# A minibinder on the surface of Cas2

The surface covered by this binder was built mostly from helices and their neighbouring loops, with hydrophobic side chains lying among charged ones. It belonged to the CRISPR-associated endoribonuclease Cas2 from Campylobacterales. None of the binders was made or assayed, so all structures and binding effects were predictions.

The target sequence, possibly one domain of the protein: MAIFYEVLVSYDIEDNKNRKKLFEELKDMGLNSIQKSVFWGELKIAEVNILPHLFEKYCKEQDKAFFVKEGEDYHKSQEKLFKRRTLSRFNLENAKFLQNVNLSYSDLNFYGICDALIISDTNIYPVEIKLHGQKPTKAQKMQLIAYGVLAEKIYKKDFILGFISFEKNAKTVPINVDIKMKQEVQKIVNEIINLIKSEKLPYSNAEDEKCTQCEFLNYCNDRF

The starting binder, 63 residues with two helices and strands between them: MVTLDEFILLLAFFYGGDSILNVRDDDGDIIEFDADDLSNLSREEKARVARRLQRRARRRFGF

Folding the sequences together gives this model.
């Protein structure tokens, strides 16, 4: 399964304010400015799909913007290898395989796009795909578990196992999950959502003076 | 309760989930960091990274 695309973005926008806004949005997506008004990077399909909306938002009739996404045929062959490697290994050949699944749960007012879901008669198995690496990080495990908890609620199937696949190293790591792990991740995600909504940083650190300094530093150095 | 380091780590996975990330400020300076090991960042740099990631998250999630 091919999840990352090489993307080149180029634009020619007359209005300075709109040009700067598009530049900042592309930078925020993690793309790299390689020339004036030219960006390059690797994006997931969900991020690629944002680009036309950004162009519509910031381009007027006389402006031009486009992107090039590479490698559809290459990604088709990688998908076949992933399915064979992972599904066969775990006896899931007959399970349903969904890609780029939008997970939304109304109680949390939170959503995300899970790279893939494997659905059997009784279970649901989230899959997160990373470009680089060989070992799951703490953040990657938390992401997987958060999406698995959402998928469990939406699809009404048991989540006890998920997968983190590293595309460039062709390695898939199973992650076993119990109820205690689900509860801990769910608590942490809820706290993060509340901090994002309130625009506050964590202040439970022993850094109360530091939070004051950070607010002052933000004012002086980086006001967004 | 979530610490600042945990906040940065978890916000980083909303943007792609790689362990090495970067944040670009208005001056074009790049703060590169490992989401699992923030020891290379000063306390001030952590706050700057957290604020920028938080603003990106608000836009992405529609808050």
């Amino acid at each position: 399964m091919a999840i990352f695309y090489e993307v080149l973005v180029s634009y020619d926008i007359e209005d300075n304010k709109n040009r700067k806004k598009l530049f900042e949005e592309l930078k925020d997506m993690g793309l790299n400015s390689i020339q004036k008004s030219v960006f390059w990077g690797e994006l997931k399909i969900a991020e690629v799909n944002i680009l036309p909306h950004l162009f519509e938002k910031y381009c007027k009739e006389q402006d031009k913007a486009f992107f090039v996404k590479e490698g559809e045929d290459y990604h088709k062959s990688q998908e076949k290898l992933f399915k064979r490697r992972t599904l066969s290994r775990f006896n899931l050949e007959n399970a349903k395989f969904l890609q780029n699944v939008n997970l939304s749960y109304s109680d949390l007012n939170f959503y995300g796009i899970c790279d893939a879901l494997i659905i059997s008669d009784t279970n649901i198995y989230p899959v997160e795909i990373k470009l680089h690496g060989q070992k799951p990080t703490k953040a990657q495990k938390m992401q997987l578990i958060a999406y698995g908890v959402l998928a469990e609620k939406i699809y009404k199937k048991d989540f006890i196992l998920g997968f983190i696949s590293f595309e460039k190293n062709a390695k898939t790591v199973p992650i076993n999950v119990d109820i205690k792990m689900k509860q801990e991740v769910q608590k942490i995600v809820n706290e993060i959502i509340n901090l994002i909504k309130s625009e506050k940083l964590p202040y439970s650190n022993a850094e109360d003076e530091k939070c004051t300094q950070c607010e002052f530093l933000n004012y002086c150095n980086d006001r967004f | 309760m979530v610490t600042l380091d945990e906040f940065i780590l978890l916000l980083a996975f909303f943007y792609g989930g790689d362990s090495i990330l970067n944040v670009r400020d208005d001056d074009g300076d790049i703060i590169e960091f490992d989401a699992d090991d923030l020891s290379n960042l000063s306390r001030e740099e952590k706050a700057r990274v957290a604020r920028r990631l938080q603003r990106r998250a608000r836009r992405r999630f529609g808050f």

Each mutant was derived from, and compared with, the best design so far, called the incumbent. Residues belong to the binder unless assigned to Cas2 or the target.

## The first helix and the loop after it

The first mutant carried glycine in place of Asp18 and glutamine in place of Leu21. It ranked about level with the starting design, which remained the incumbent. Asp18, in a loop, had only grazed target His132 and Gln140, and the glycine made no steady contact. Position 21, on the first strand, had no lasting partner before or after, so there was probably little to lose, although the binder shifted.

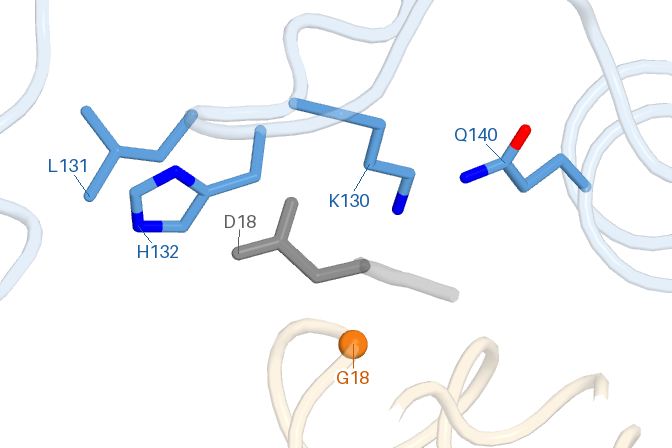
Glycine in place of Asp18 near target His132 and Gln140, with the old side chain in gray, the new residue in orange and target residues in blue. Dashes in these pictures mark polar contacts in a single prediction; the discussion ignores those that don't recur across predictions.

Tyrosine in place of Leu4, with asparagine in place of Ser19, was predicted to weaken binding. Leu4, in the first helix, had rested against target Pro202, while loop residue Ser19 had brushed target Thr137. The mutant could not be placed reliably. A bulky ring may have fitted poorly beside the proline, but neither substitution was tested alone.

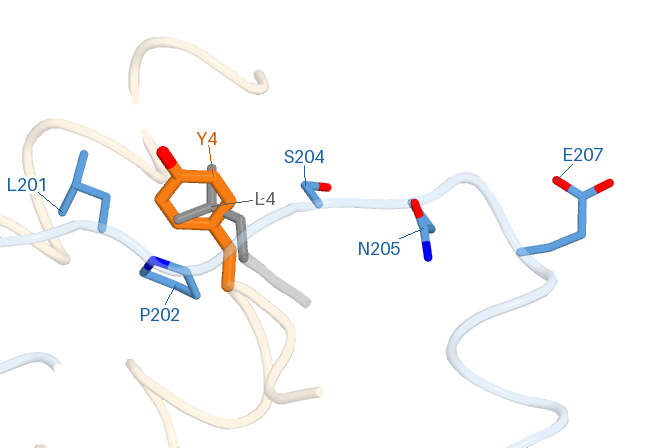
Tyrosine in place of Leu4, with target Leu201, Pro202 and Ser204.

A mutant with arginine in place of Phe7, proline in place of Arg43 and valine in place of Gln54 ranked far lower. Phe7 had nestled among target Ile192, Leu195, Leu201 and Pro202, a greasy setting ill suited to a charge. In the second helix, Gln54 had hydrogen-bonded to the backbone of target Leu195 and Lys200, which valine's side chain cannot do. Arg43 had no steady contact, but proline can disturb a helix. Any of these might explain why no dependable binding arrangement emerged.

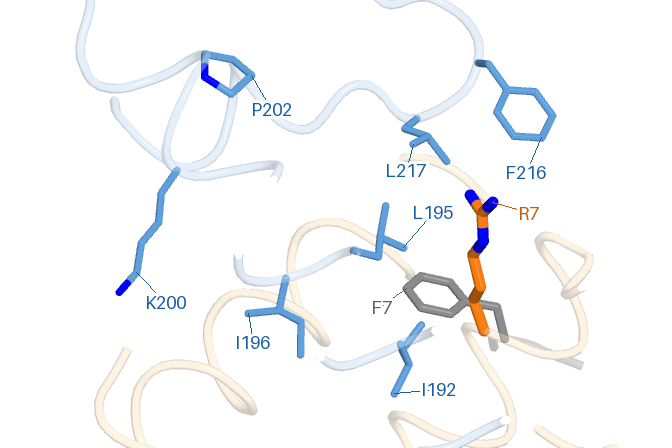
Arginine in place of Phe7, among target Ile192, Leu195, Ile196 and Pro202.

On its own, histidine in place of Leu10 came out behind in the prediction. The leucine had reached from the first helix to target Met142 and Ile192. With histidine, the binder's position became uncertain, suggesting that a polar ring was a poor partner for these nonpolar side chains.

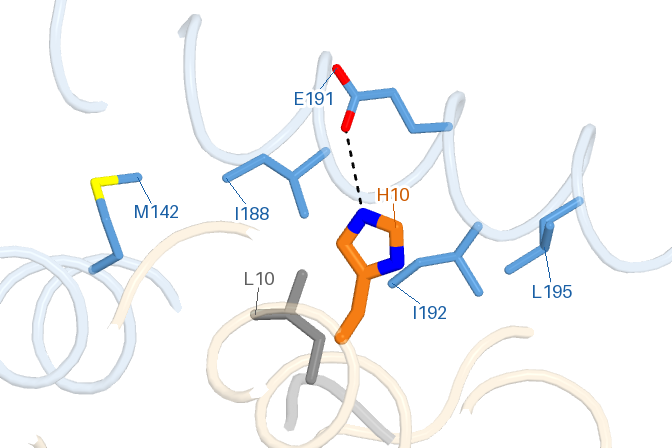
Histidine in place of Leu10, beside target Met142, Ile188 and Ile192.

## Along the second helix

Glutamate in place of Ala47 and methionine in place of Phe61 were together predicted to strengthen binding, and this mutant became the incumbent. Ala47 had scarcely reached target Leu201, whereas the longer glutamate lay against it. At position 61, the ring's contact with target Phe110 gave way to methionine's with target Ile196. The binder also moved, bringing Asp18 against target Lys44 and Arg52 into a salt bridge with target Glu24. This comparison could not divide the credit between the substitutions.

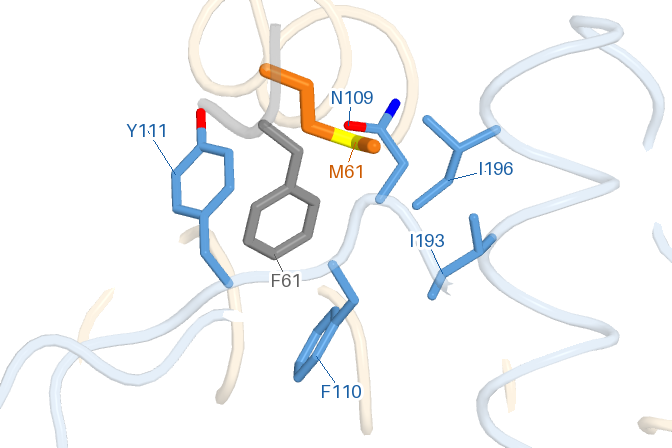
Methionine in place of Phe61, near target Phe110, Tyr111 and Ile196.

Putting phenylalanine back in place of Met61, while keeping Glu47, was expected to hurt. The ring settled against target Asn109, Phe110 and Tyr111 instead of target Ile196. As the binder shifted, Glu6 lost its salt bridge to target Lys138, and Arg52 its bridge to target Asp28. Methionine was therefore preferred in this background, perhaps because its flexibility let the rest of the binder sit better, and it was retained.

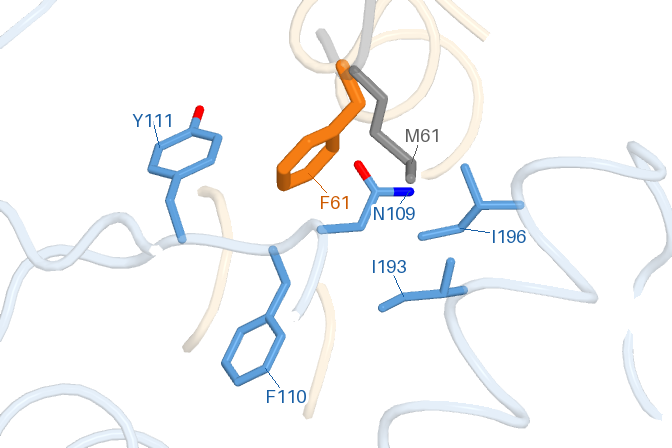
Phenylalanine in place of Met61, beside target Asn109, Phe110 and Tyr111.

## The contact faces of both helices

The next mutant combined lysine in place of Leu10, valine in place of Arg43 and aspartate in place of Arg56. It came out far behind, with no trustworthy model of the complex. Lysine brought a charge to the position that had met target Met142 and Ile192. Arg56 had formed a salt bridge with target Asp28, which an aspartate would tend to repel. Arg43 had only skimmed target Tyr203, making it a less obvious suspect.

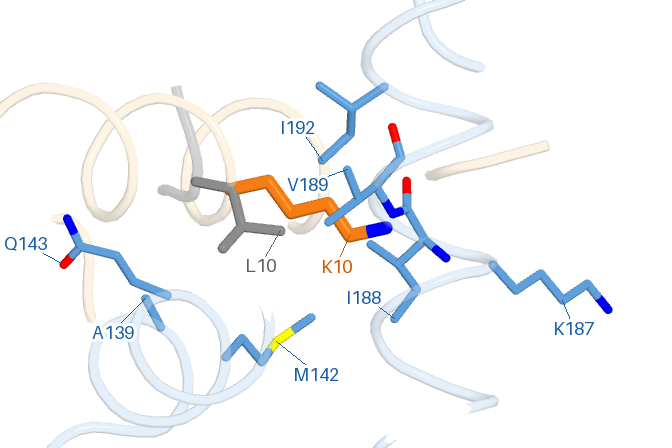
Lysine in place of Leu10, with the mutant laid onto the earlier design's pose near target Met142, Gln143 and Ile192.

Lysine in place of Leu10 appeared again, now with glycine in place of Ala57, and the pair ranked far lower. Ala57 had sat against target Ile196. Glycine removed that methyl group and may have loosened the second helix. The binder again had no reliable placement, consistent with a need for hydrophobic character at position 10, although lysine was never tried alone.

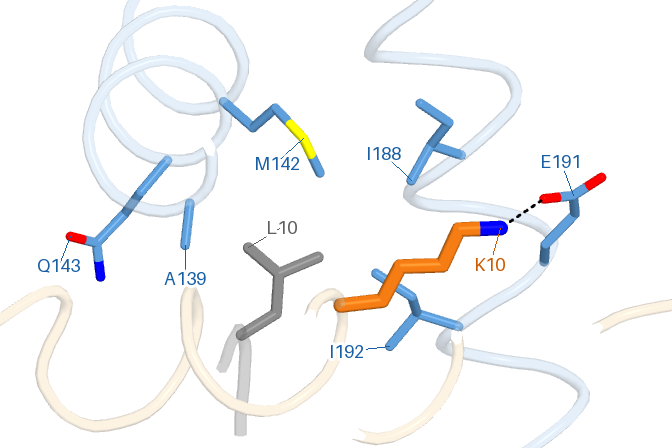
Lysine in place of Leu10, among target Ala139, Met142 and Ile192.

With leucine in place of Asp36 and glutamine in place of Ala50, binding was predicted to weaken greatly. Loop residue Asp36 had touched target Thr137, and Ala50 had held the second helix close to target Leu201. Glutamine may have crowded that spot, or leucine may have suited the polar surroundings of the loop poorly. The modelled complex was too uncertain to tell.

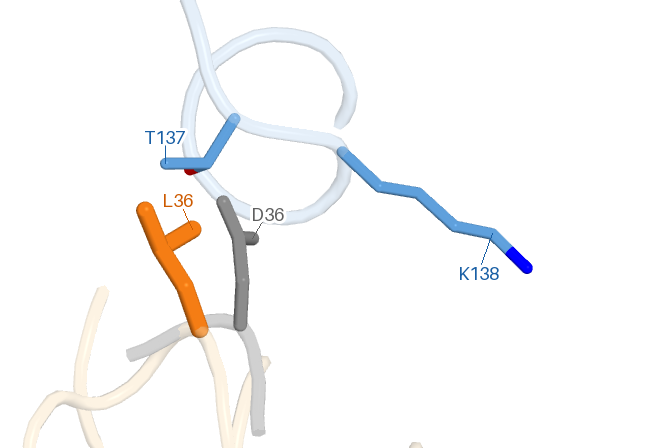
Leucine in place of Asp36, with the mutant laid onto the earlier design's pose beside target Thr137 and Lys138.

## The chain ends and their neighbours

Tryptophan in place of Thr3, paired with methionine in place of Arg58, ranked far below the incumbent. Thr3, in the opening loop, had hardly met target Pro202, while tryptophan spread across target Tyr203 to Ala206. In the second helix, methionine preserved Arg58's packing against target Ile196 and Glu199. However, it lost the salt bridge to that glutamate and the hydrogen bonds to the backbone of target Ile196 and Lys197. The added packing apparently did not offset the lost polar interactions or the accompanying shift of the binder.

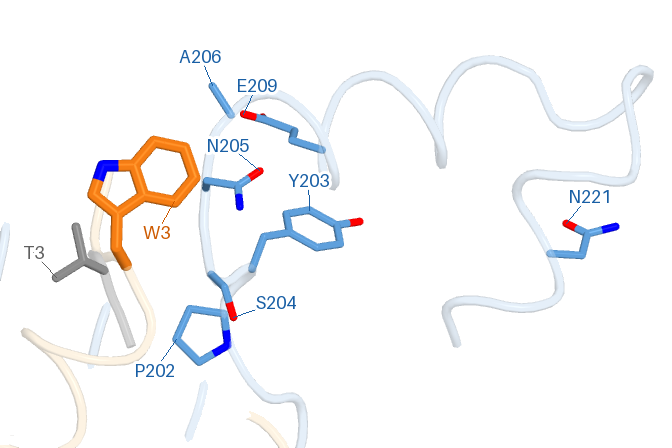
Tryptophan in place of Thr3, alongside target Pro202, Tyr203, Ser204, Asn205 and Ala206.

Aspartate in place of Met1, tyrosine in place of Gly17 and leucine in place of Met61 left predicted binding essentially unchanged, and none was carried forward. The loop tyrosine reached target Asp28, Met29 and Glu47, where glycine had made only glancing contact with the last. Leucine kept target Ile196 as a partner and added target Tyr111. Asp1, however, sat near the like charge of target Glu191, so gains and costs may have cancelled.

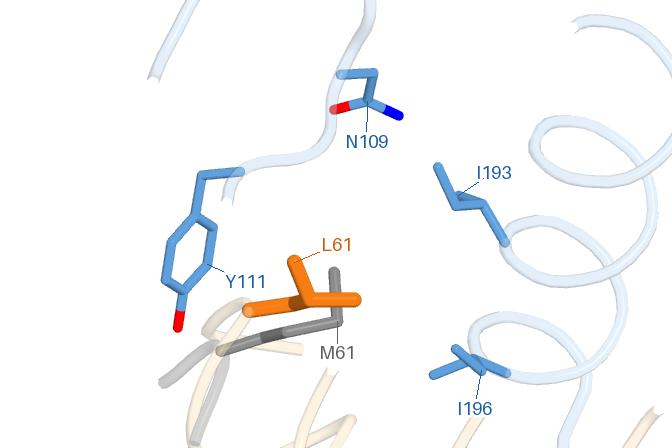
Leucine in place of Met61, near target Tyr111, Ile193 and Ile196.

Glycine in place of Asp18, phenylalanine in place of Met61 and leucine in place of Phe63 came out ahead in the prediction, giving a new incumbent. The terminal Phe63 had leaned on target Lys197, and leucine engaged target Ile196 as well. Phe61 moved onto target Tyr111. Glycine gave up Asp18's contacts with target Phe4 and Lys44 and its salt bridge to target Lys130, which Asp36 now touched. Since phenylalanine alone had ranked lower at position 61, its effect either depended on its companions or was outweighed by them.

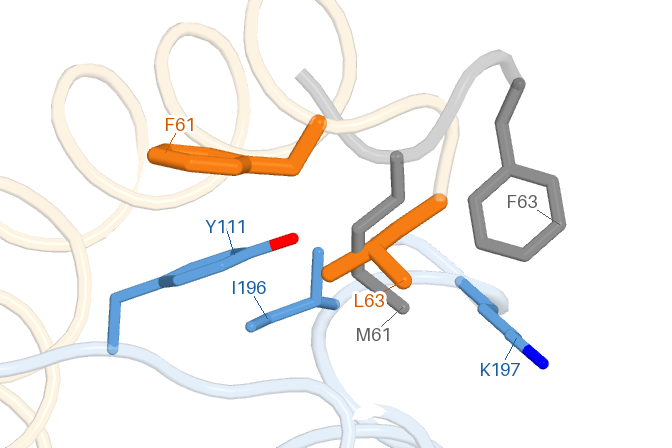
Phenylalanine in place of Met61 and leucine in place of Phe63 near target Tyr111, Ile196 and Lys197, with the old binder laid onto the new pose.

Isoleucine in place of Leu9 together with leucine in place of Phe61 was expected to hurt. Position 9 still met target Ala139, while position 61 traded target Tyr111 for target Asn109. Elsewhere, Tyr15 lost contact with target Ile196. The cost could have come from lost aromatic packing or from a beta-branched residue in the first helix.

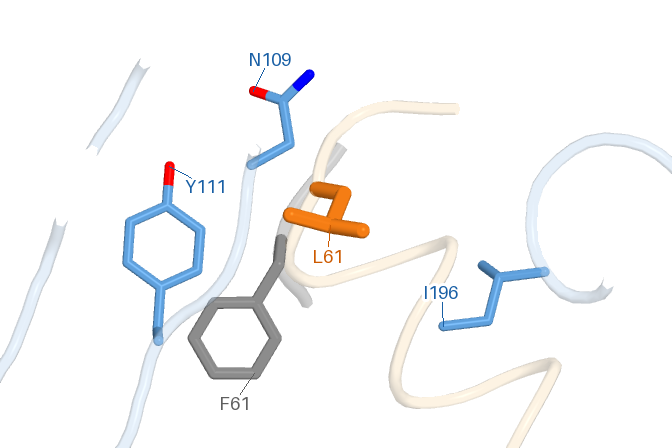
Leucine in place of Phe61 near target Asn109, Tyr111 and Ile196, with the old binder laid onto the new pose.

## Within the two helices

A single substitution, lysine in place of Glu6, was predicted to weaken binding sharply. Glu6, in the first helix, had lain against target Ala139 and Met142, and the mutant found no convincing position on Cas2. Target Lys138 was nearby, so repulsion was a plausible cause, even though the incumbent no longer had a salt bridge there.

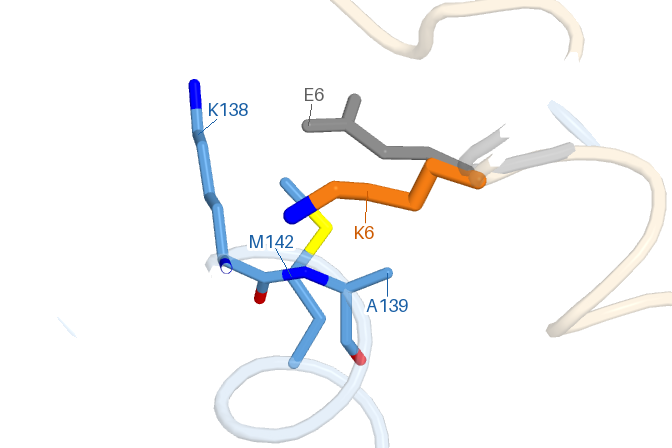
Lysine in place of Glu6, with the mutant laid onto the earlier design's pose beside target Lys138, Ala139 and Met142.

The mutant bearing proline in place of Leu4, glycine in place of Leu10 and proline in place of Arg51 fell far behind in the prediction. Leu10's packing against target Met142, Gln143 and Ile192 dwindled to a faint touch on the isoleucine. In the shifted complex, Pro4 met target Tyr203 and Pro51 kept the contact with target Leu201. Proline and glycine both tend to destabilize helices, so strain on the fold may have added to the lost packing.

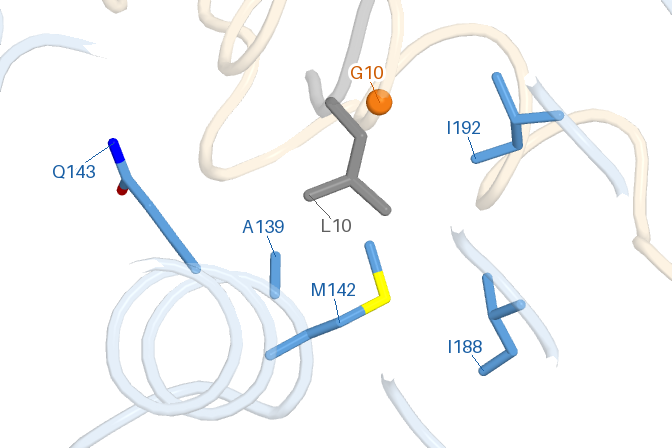
Glycine in place of Leu10, near target Met142, Gln143 and Ile192.

Alanine in place of Arg52 ranked higher and was carried forward. Neither residue made steady contact with Cas2 from this position in the second helix, so direct contacts did not explain the result. Elsewhere, Phe13 gained packing against target Tyr147 and Phe14 a backbone-to-backbone hydrogen bond with target Tyr111, while Arg58 lost its salt bridge to target Glu199. The benefit was presumably indirect.

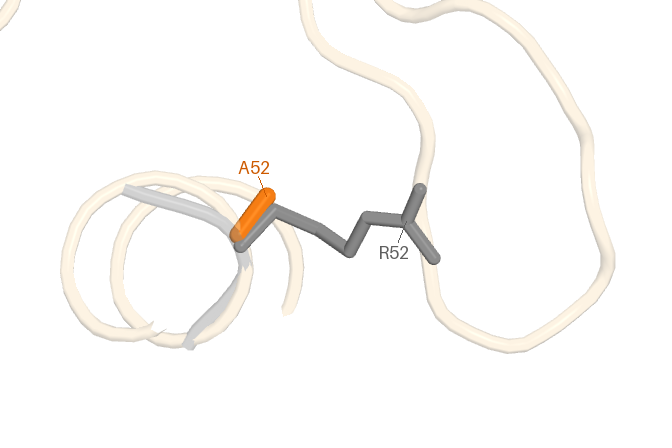
Alanine in place of Arg52, with the old binder laid onto the new pose and no target residue close enough to be drawn.

## The whole interface

That mutant was the best design overall, ranking far above the start with a confidently predicted interface. It carried glycine in place of Asp18, glutamate in place of Ala47, alanine in place of Arg52 and leucine in place of Phe63. Position 61 had returned to phenylalanine.

Its sequence: MVTLDEFILLLAFFYGGGSILNVRDDDGDIIEFDADDLSNLSREEKERVARALQRRARRRFGL

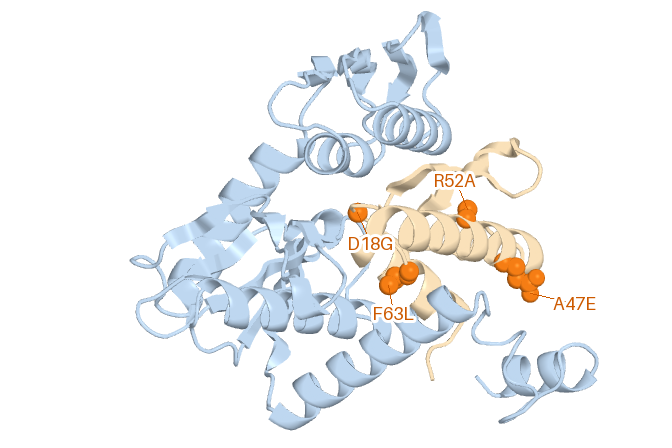
The whole final complex, with Cas2 in pale blue, the binder in pale orange and side chains that differ from the start as orange spheres.

The predictions favored a hydrophobic face on the first helix. Phe7 lay against target Ile192, Leu195, Leu201 and Pro202, Leu10 against target Met142 and Ile192, and Phe13 and Phe14 against target Tyr147. Every mutant that replaced Leu10 ranked lower. Leu11, Ala57 and Leu63 gathered around target Ile196, while position 61 suited a large nonpolar side chain whose best identity appeared to depend on context.

Around this core, the favored designs kept Gln54 and Arg58 as hydrogen-bond donors to the target backbone, and Arg56, Arg59 and Arg60 facing the acidic target residues Glu25 and Asp28, though none was tested singly. Near target Lys138, glutamate was strongly preferred to lysine at position 6. The predictions argued against polar or charged residues in the core, like charges facing across the interface and, on the evidence of combined substitutions, proline or glycine within the helices.